A nanobody against a DUF2442 domain protein

A lone glutamate stands out among the leucines and isoleucines near the C-terminus of this target, a DUF2442 domain-containing protein from Ignavibacteriota. It is the only acidic residue on a largely hydrophobic site formed by a helix and the tail beyond it. All structures and effects described here were computed, with outcomes judged at the predicted interface, and none was measured.

Target sequence: MNKIIKLVPFDDFQLYVEYSDGLNGKINFSKMLKRKEYKSLNNLEEFRKVRIDNKTKDIIWECGVTMCKNATRNMLILMNEVKSLKLPINL

Starting nanobody, numbered sequentially rather than by an antibody scheme: QVQLQESGGGLVQAGGSLRLSCKASGITFSINPMTWYRQAPGKERELVALILKGGLKLTVDSVKGRFTISRDNVQNTVYLEMNNLKPEDTAVYYCNARRRGSTEEYWGQGTQVTVSS

Predicted structure:
Amino acid sequence: MNKIIKLVPFDDFQLYVEYSDGLNGKINFSKMLKRKEYKSLNNLEEFRKVRIDNKTKDIIWECGVTMCKNATRNMLILMNEVKSLKLPINL
Amino acid sequence: QVQLQESGGGLVQAGGSLRLSCKASGITFSINPMTWYRQAPGKERELVALILKGGLKLTVDSVKGRFTISRDNVQNTVYLEMNNLKPEDTAVYYCNARRRGSTEEYWGQGTQVTVSS
């Protein structure tokens, strides 16, 4: 089972995520922050307050927003593939 | 040699549905990411949807919720299910394959989709 082992928030609303199997990269939250469930993170102070939840191993922000570790992994795989293929999609 | 053949295009009324197919022939095709593009008259070709060999997929915002890409790795076929079609979806739709880490890409001949009001 692959688990998140590192999270690093950046001031441009990107989140570096690294998994135990070596999969890693930065996720750009710019589009997601427009969605109702994530809009409270459209504030760098709140966005920086991110950790790995001890029980679920999901991503959790202090404000209570959570993000599934498996959904995050799928998003990272897609973003890395789009970049590798130089596809004209902004994730 | 890799060949892509699109089918399933046609004339449909607005609000209607079509299912496009792209049959791939060639030895290496089941492991490649697959994409659909479209080109409307007088416009540049634009990407519509992407699917990875494992089934992970996405669609562009303009067709999100209306179009679904899928693949059958046994039949070497990729599909584009198009629902709630609009006149602005009128275009020639192209299937495309790219080899990971390479400049090699393959295009089908395209299939025309025309959505009448």
């Amino acid at each position: 089972m692959n688990k998140i082992i590192k999270l690093v928030p950046f001031d441009d609303f990107q989140l570096y995520v690294e998994y135990s199997d070596g999969l890693n990269g930065k996720i750009n939250f710019s589009k997601m922050l427009k969605r109702k469930e994530y809009k409270s993170l459209n504030n760098l102070e709140e966005f920086r307050k991110v950790r790995i939840d001890n029980k679920t191993k999901d991503i959790i922000w202090e404000c209570g927003v959570t993000m599934c570790k498996n959904a995050t992994r799928n998003m990272l795989i897609l973003m890395n593939e789009v970049k590798s293929l130089k596809l004209p999609i902004n994730l | 040699q890799v060949q892509l053949q699109e089918s399933g295009g046609g004339l449909v009324q607005a609000g209607g549905s079509l299912r496009l197919s792209c049959k791939a022939s060639g030895i290496t095709f089941s492991i490649n990411p697959m994409t659909w593009y479209r080109q409307a008259p007088g416009k540049e070709r634009e990407l519509v949807a992407l699917i990875l060999k494992g089934g992970l997929k996405l669609t562009v915002d303009s067709v999100k919720g209306r179009f679904t890409i899928s693949r059958d790795n046994v039949q070497n076929t990729v599909y584009l299910e198009m629902n709630n079609l609009k006149p602005e979806d009128t275009a020639v739709y192209y299937c495309n394959a790219r080899r990971r880490g390479s400049t090699e890409e393959y295009w089908g001949q395209g299939t025309q989709v025309t959505v009448s009001s």

At the start, the binder's CDR2 leucines, at 50, 52, 56 and 58, lay along the target's helix and tail, while framework Leu47 met target Leu87, Pro88 and Ile89. In CDR3, Arg100 formed a salt bridge with that glutamate, Glu81. Below, mutated residues belong to the binder and their partners to the target. Each variant was compared with the parent sequence, the best design up to that point.

The first variant changed threonine 35 to arginine, leucine 50 to valine and leucine 58 to tyrosine, and was predicted to bind far more weakly. In the parent, Thr35 of CDR1 grazed Leu87, Leu50 packed against it, and Leu58 reached Leu78, Ile89 and Leu91. The variant had no reliable binding pose, so the loss could not be traced to any one mutation.

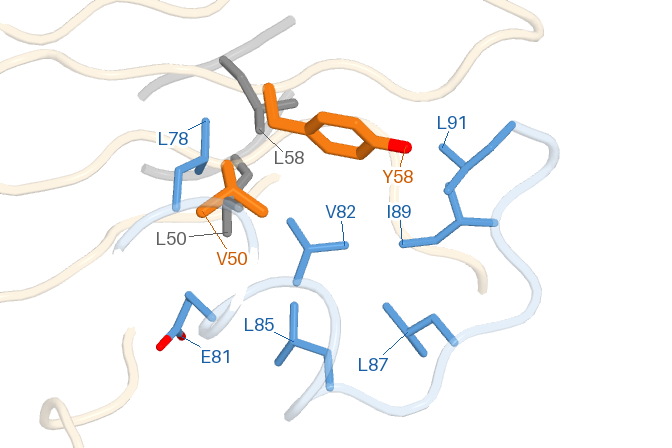
Leucine 58 to tyrosine and leucine 50 to valine near target Leu78, Leu87, Ile89 and Leu91, with old side chains gray, new ones orange and target residues blue. The close-ups each come from a single predicted structure, whose polar contacts are dashed; only those that persist from model to model count as bonds in the text.

Swapping leucine 52 to proline, leucine 56 to aspartate and leucine 58 to tyrosine made a much weaker predicted binder. Leu52 had rested on Leu78 and Glu81, and Leu56 on Asn74, Ile77 and Leu78. No convincing pose remained. Proline may have distorted CDR2, and aspartate would have brought charge to a greasy surface.

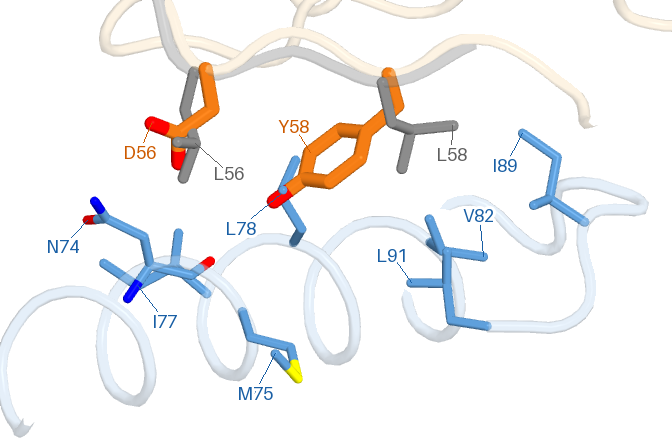
Leucine 58 to tyrosine and leucine 56 to aspartate, laid onto the parent's pose near target Asn74, Ile77, Leu78 and Ile89.

After leucine 50 to phenylalanine, leucine 56 to histidine and leucine 58 to isoleucine, the predicted hold was far looser. These leucines had spanned the site from Asn74 to Leu91, and the variant could not be placed with confidence. Two rings and a shifted branch may have spoiled the fit.

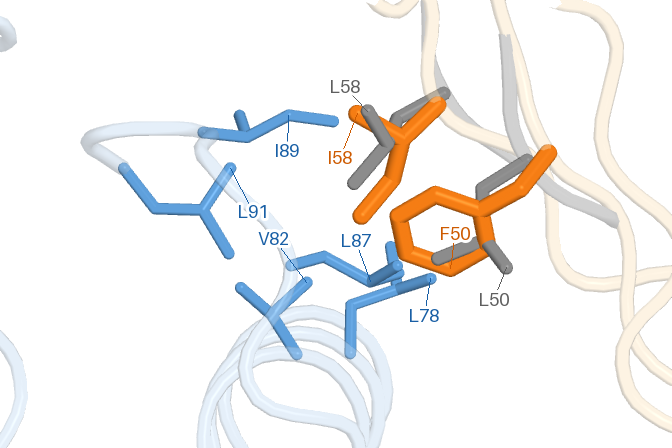
Leucine 58 to isoleucine and leucine 50 to phenylalanine, overlaid on the parent's pose beside target Leu78, Leu87 and Ile89.

Grafting proline 33 to asparagine, lysine 57 to valine and arginine 98 to isoleucine onto the parent greatly loosened its modelled grip. Pro33 had packed against Leu85, Lys57 had brushed Leu78, and Arg98 had hydrogen-bonded to the Leu85 backbone. No dependable pose emerged. Isoleucine's side chain cannot donate that bond, which may have contributed.

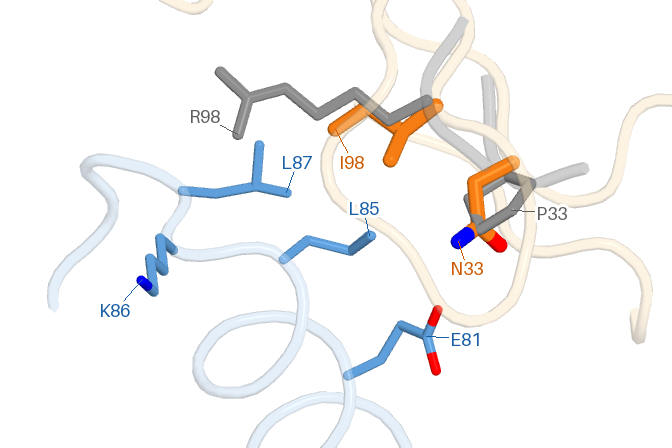
Arginine 98 to isoleucine and proline 33 to asparagine, laid onto the parent's pose near target Leu85, Lys86 and Leu87.

With asparagine 32 to tyrosine and lysine 57 to threonine in place, predicted binding rose. Position 32 in CDR1 made no lasting contact before or after, and position 57 in CDR2 still only brushed Leu78, so their contacts did not explain the gain. Both mutations joined the parent sequence.

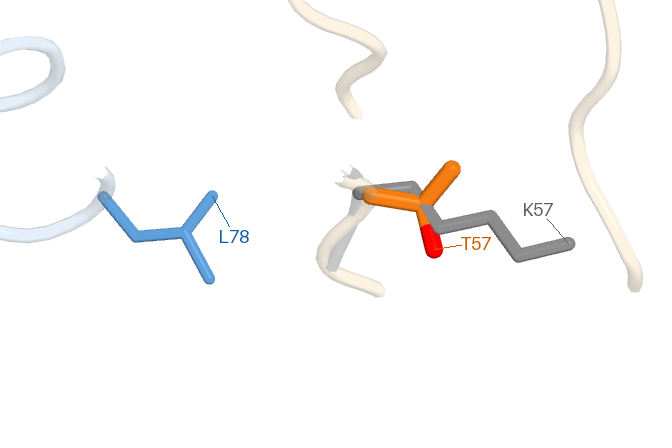
Lysine 57 to threonine beside target Leu78.

The variant carrying leucine 56 to glycine, arginine 99 to serine and arginine 100 to lysine was computed to bind far more weakly. In the parent, Arg99 skimmed Leu85, while Arg100 paired with Glu81 and also packed against and hydrogen-bonded to Ser84. No reliable pose was found. Glycine removed the side chain covering Ile77 and Leu78, though the CDR3 changes may also have mattered.

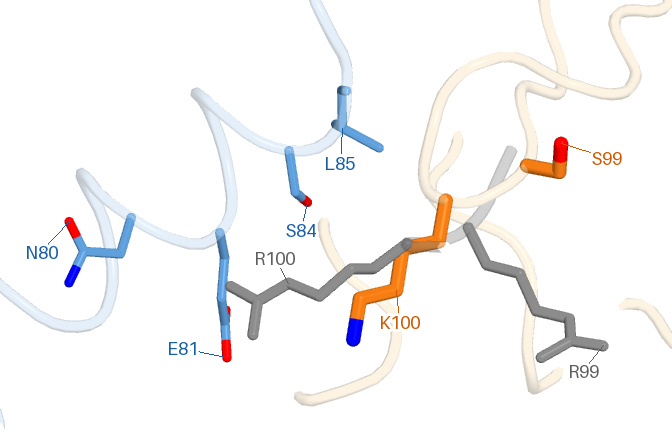
Arginine 100 to lysine and arginine 99 to serine near target Glu81, Ser84 and Leu85.

Changing leucine 56 to phenylalanine alone produced a much weaker predicted binder. Leucine had fitted against Asn74, Ile77 and Leu78, whereas the variant had no trustworthy pose. Both side chains are hydrophobic, so the broad, rigid ring was probably the wrong shape for this stretch of helix.

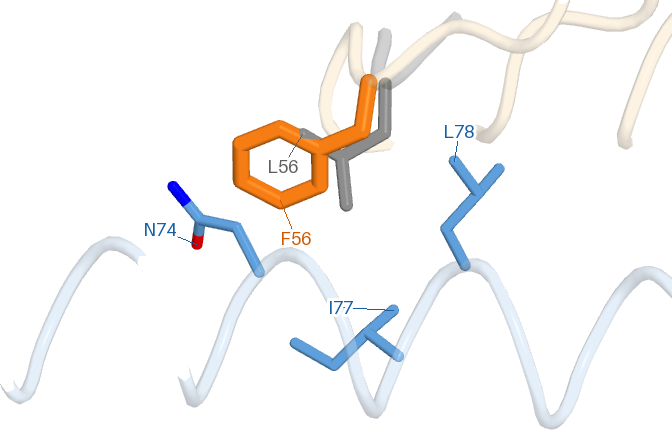
Leucine 56 to phenylalanine beside target Asn74, Ile77 and Leu78.

After proline 33 to lysine, the binder was expected to hold on far more loosely. The compact proline had sat against Leu85, and its replacement left the pose uncertain. A long, charged side chain likely suited this nonpolar spot poorly.

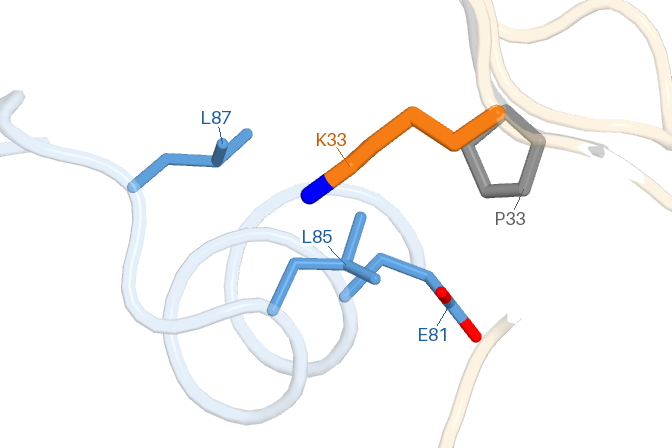
Proline 33 to lysine, overlaid on the parent's pose near target Glu81, Leu85 and Leu87.

Introducing leucine 52 to lysine, threonine 57 to tyrosine and leucine 58 to histidine sharply loosened the predicted grip. In this parent, Leu52 met Leu78 and Glu81, Thr57 grazed Leu78, and Leu58 met Leu91. Lysine might in principle have paired with Glu81, but no credible pose formed, perhaps because two hydrophobic contacts had turned polar.

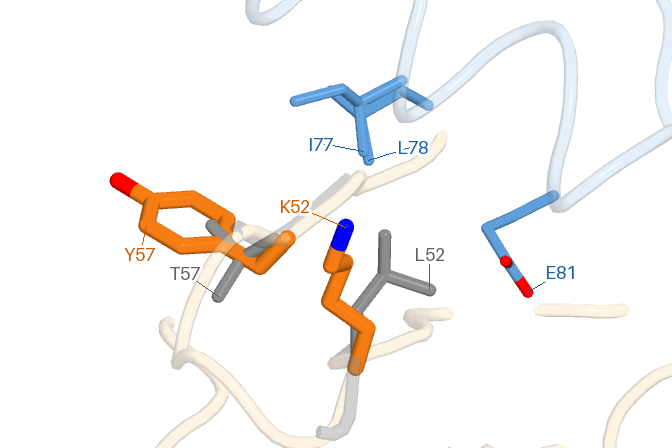
Leucine 52 to lysine and threonine 57 to tyrosine, laid onto the parent's pose near target Ile77, Leu78 and Glu81.

With threonine 35 to arginine and arginine 100 to aspartate, computed binding fell steeply. The variant had no settled pose. Aspartate would have faced Glu81 with a like charge where there had been a salt bridge, and arginine may have crowded Leu87, which Thr35 had only grazed. Either could have been responsible.

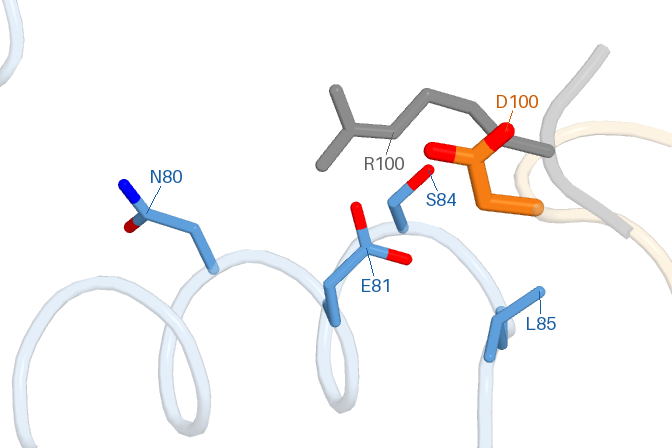
Arginine 100 to aspartate, overlaid on the parent's pose near target Glu81, Ser84 and Leu85.

The leucine 50 to threonine variant was predicted to bind much more weakly than the parent. Here a pose survived, and threonine still touched Leu87 as leucine had. Being shorter and partly polar, it probably covered that hydrophobic residue less well. Keeping a contact did not guarantee keeping its value.

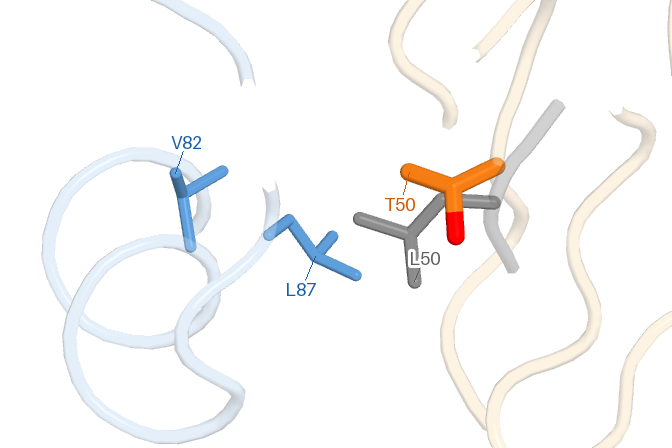
Leucine 50 to threonine beside target Val82 and Leu87.

Swapping arginine 98 to lysine made a stronger predicted binder. Lysine kept the hydrogen bond to the Leu85 backbone and also packed against that residue, while framework Val60 regained contact with Ile89. The slimmer side chain may have let the surfaces settle closer while still offering a donor. Lys98 was carried forward.

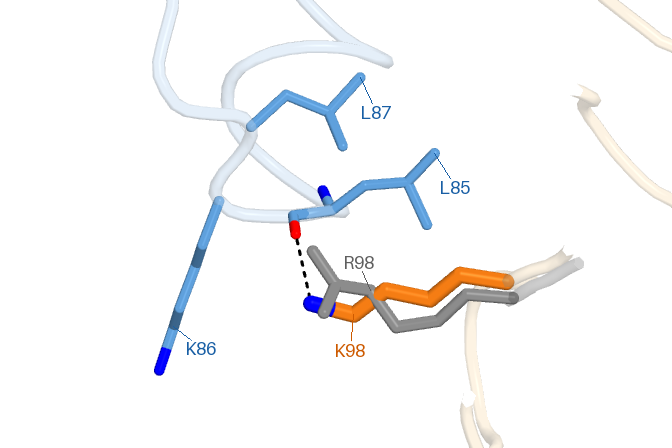
Arginine 98 to lysine beside target Leu85, Lys86 and Leu87.

After leucine 52 to phenylalanine, leucine 56 to isoleucine and arginine 100 to glutamate, the modelled hold was far looser. Both leucines had lain on the helix, and Arg100 had bonded to Glu81 and Ser84. No reliable pose remained. Repulsion from Glu81 was a plausible cause, although the CDR2 mutations could not be judged separately.

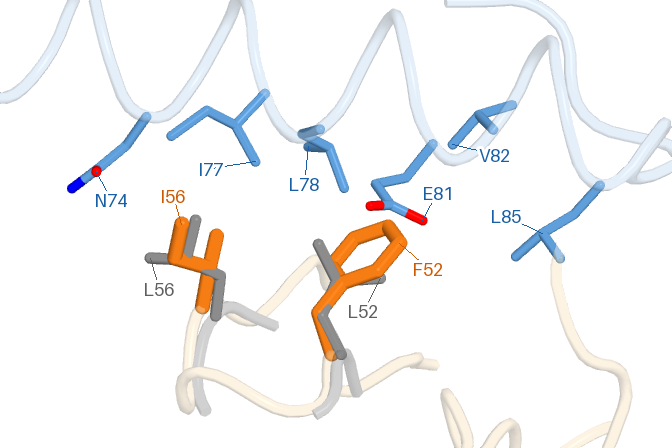
Leucine 52 to phenylalanine and leucine 56 to isoleucine near target Asn74, Ile77, Leu78 and Glu81.

Grafting leucine 56 to glutamate and arginine 99 to asparagine onto the parent greatly weakened its predicted grip. Glu56 still lay against Asn74, Ile77 and Leu78, and Asn99 skimmed Leu85 as arginine had. With the partners unchanged, one possible explanation was the cost of pressing a carboxylate against nonpolar side chains.

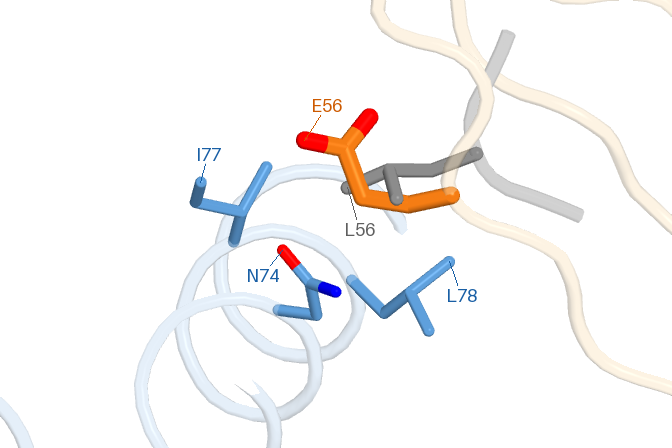
Leucine 56 to glutamate beside target Asn74, Ile77 and Leu78.

With leucine 50 to valine and arginine 100 to lysine in place, predicted binding fell. Valine still packed against Leu87. Lysine touched Ser84, but made neither arginine's hydrogen bond to it nor the salt bridge to Glu81. Positive charge alone seemed unable to replace arginine's longer, forked end, though the smaller valine may have shared the blame.

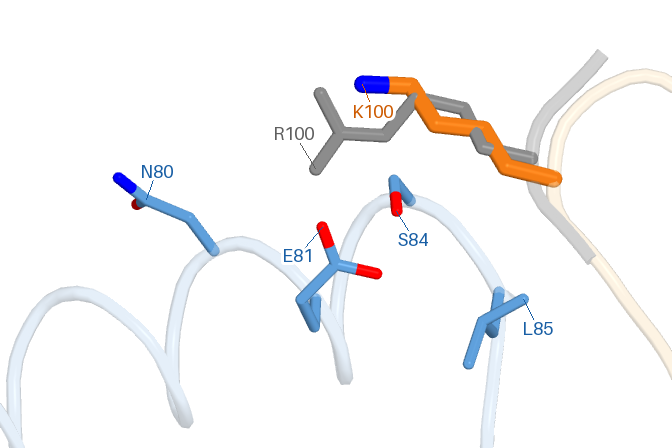
Arginine 100 to lysine near target Glu81 and Ser84.

The leucine 56 to tyrosine variant was expected to bind far more weakly. Leucine's packing on Asn74, Ile77 and Leu78 gave way to an uncertain pose. Together with the phenylalanine result, this suggested that an aromatic ring did not fit here, with or without a hydroxyl.

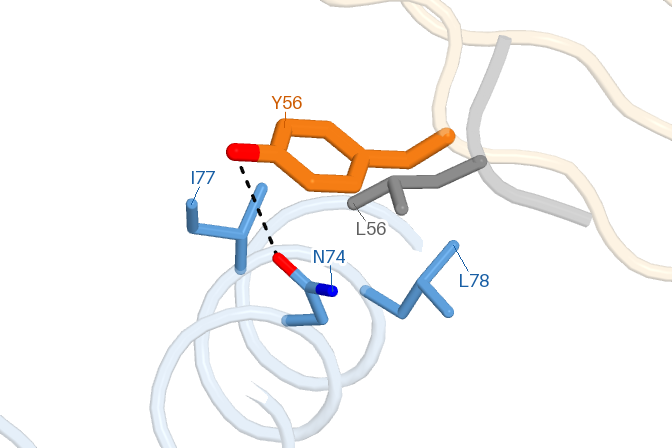
Leucine 56 to tyrosine beside target Asn74, Ile77 and Leu78.

Swapping proline 33 to alanine, leucine 56 to isoleucine and leucine 58 to tyrosine gave a stronger predicted binder, and all three were kept. Ala33 only brushed Leu85, where proline had packed. Ile56 held Asn74 and Ile77 but released Leu78, which Tyr58 picked up while keeping leucine's contacts with Ile89 and Leu91. In the framework, Leu47 traded Leu87 for Ile89, and Val60 lost Ile89. Positions 56 and 58 may have complemented each other, but no mutation was isolated. Ile56 and Tyr58 had each appeared in much weaker variants, a reminder that a combination's failure need not condemn every part.

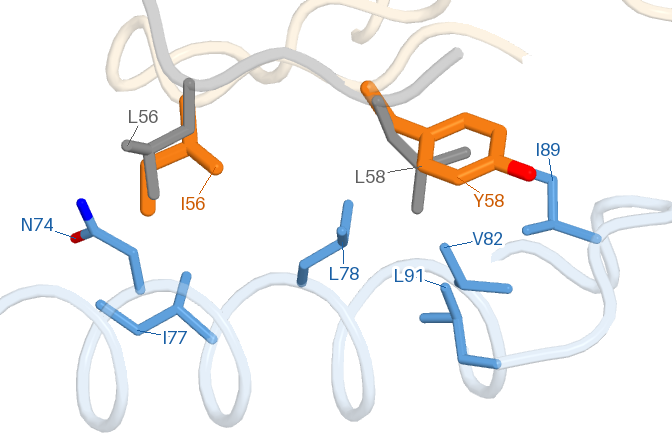
Leucine 58 to tyrosine and leucine 56 to isoleucine near target Asn74, Ile77, Leu78, Ile89 and Leu91.

That variant was the best overall, differing from the start by Tyr32, Ala33, Ile56, Thr57, Tyr58 and Lys98. It was predicted to bind far better than the starting nanobody, with moderate confidence in its interface.

Final sequence: QVQLQESGGGLVQAGGSLRLSCKASGITFSIYAMTWYRQAPGKERELVALILKGGITYTVDSVKGRFTISRDNVQNTVYLEMNNLKPEDTAVYYCNAKRRGSTEEYWGQGTQVTVSS

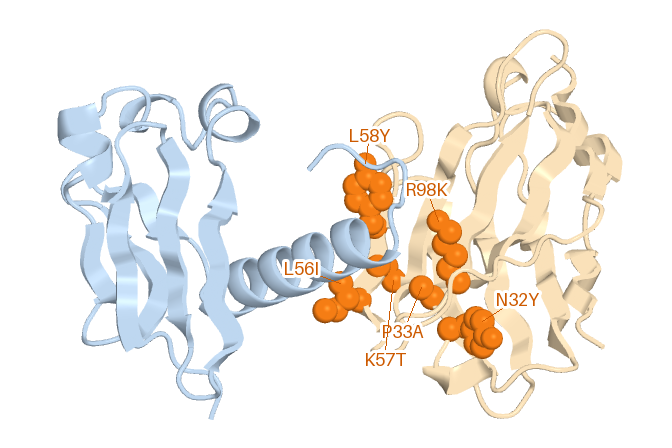
The final complex, with the target pale blue, the binder pale orange and side chains that differ from the start shown as orange spheres.

For this target, the predictions favored a hydrophobic CDR2 face: leucine at 50 against target Leu87 and Ile89, leucine at 52 against Leu78 and Glu81, and a branched aliphatic residue at 56 against Asn74 and Ile77. Tyrosine at 58 spanned Leu78, Ile89 and Leu91, at least alongside Ile56 and Ala33, while framework Tyr37 and Leu47 covered Pro88. In CDR3, they favored lysine at 98 for the Leu85 backbone and arginine at 100 for Glu81 and Ser84, with a small nonpolar residue at 33 in CDR1. They argued most directly against aromatic rings at 56, threonine at 50 and lysine at 33. On the less certain evidence of combined mutations, they also discouraged acidic residues at 56 or 100, arginine at 35 and replacing Leu52.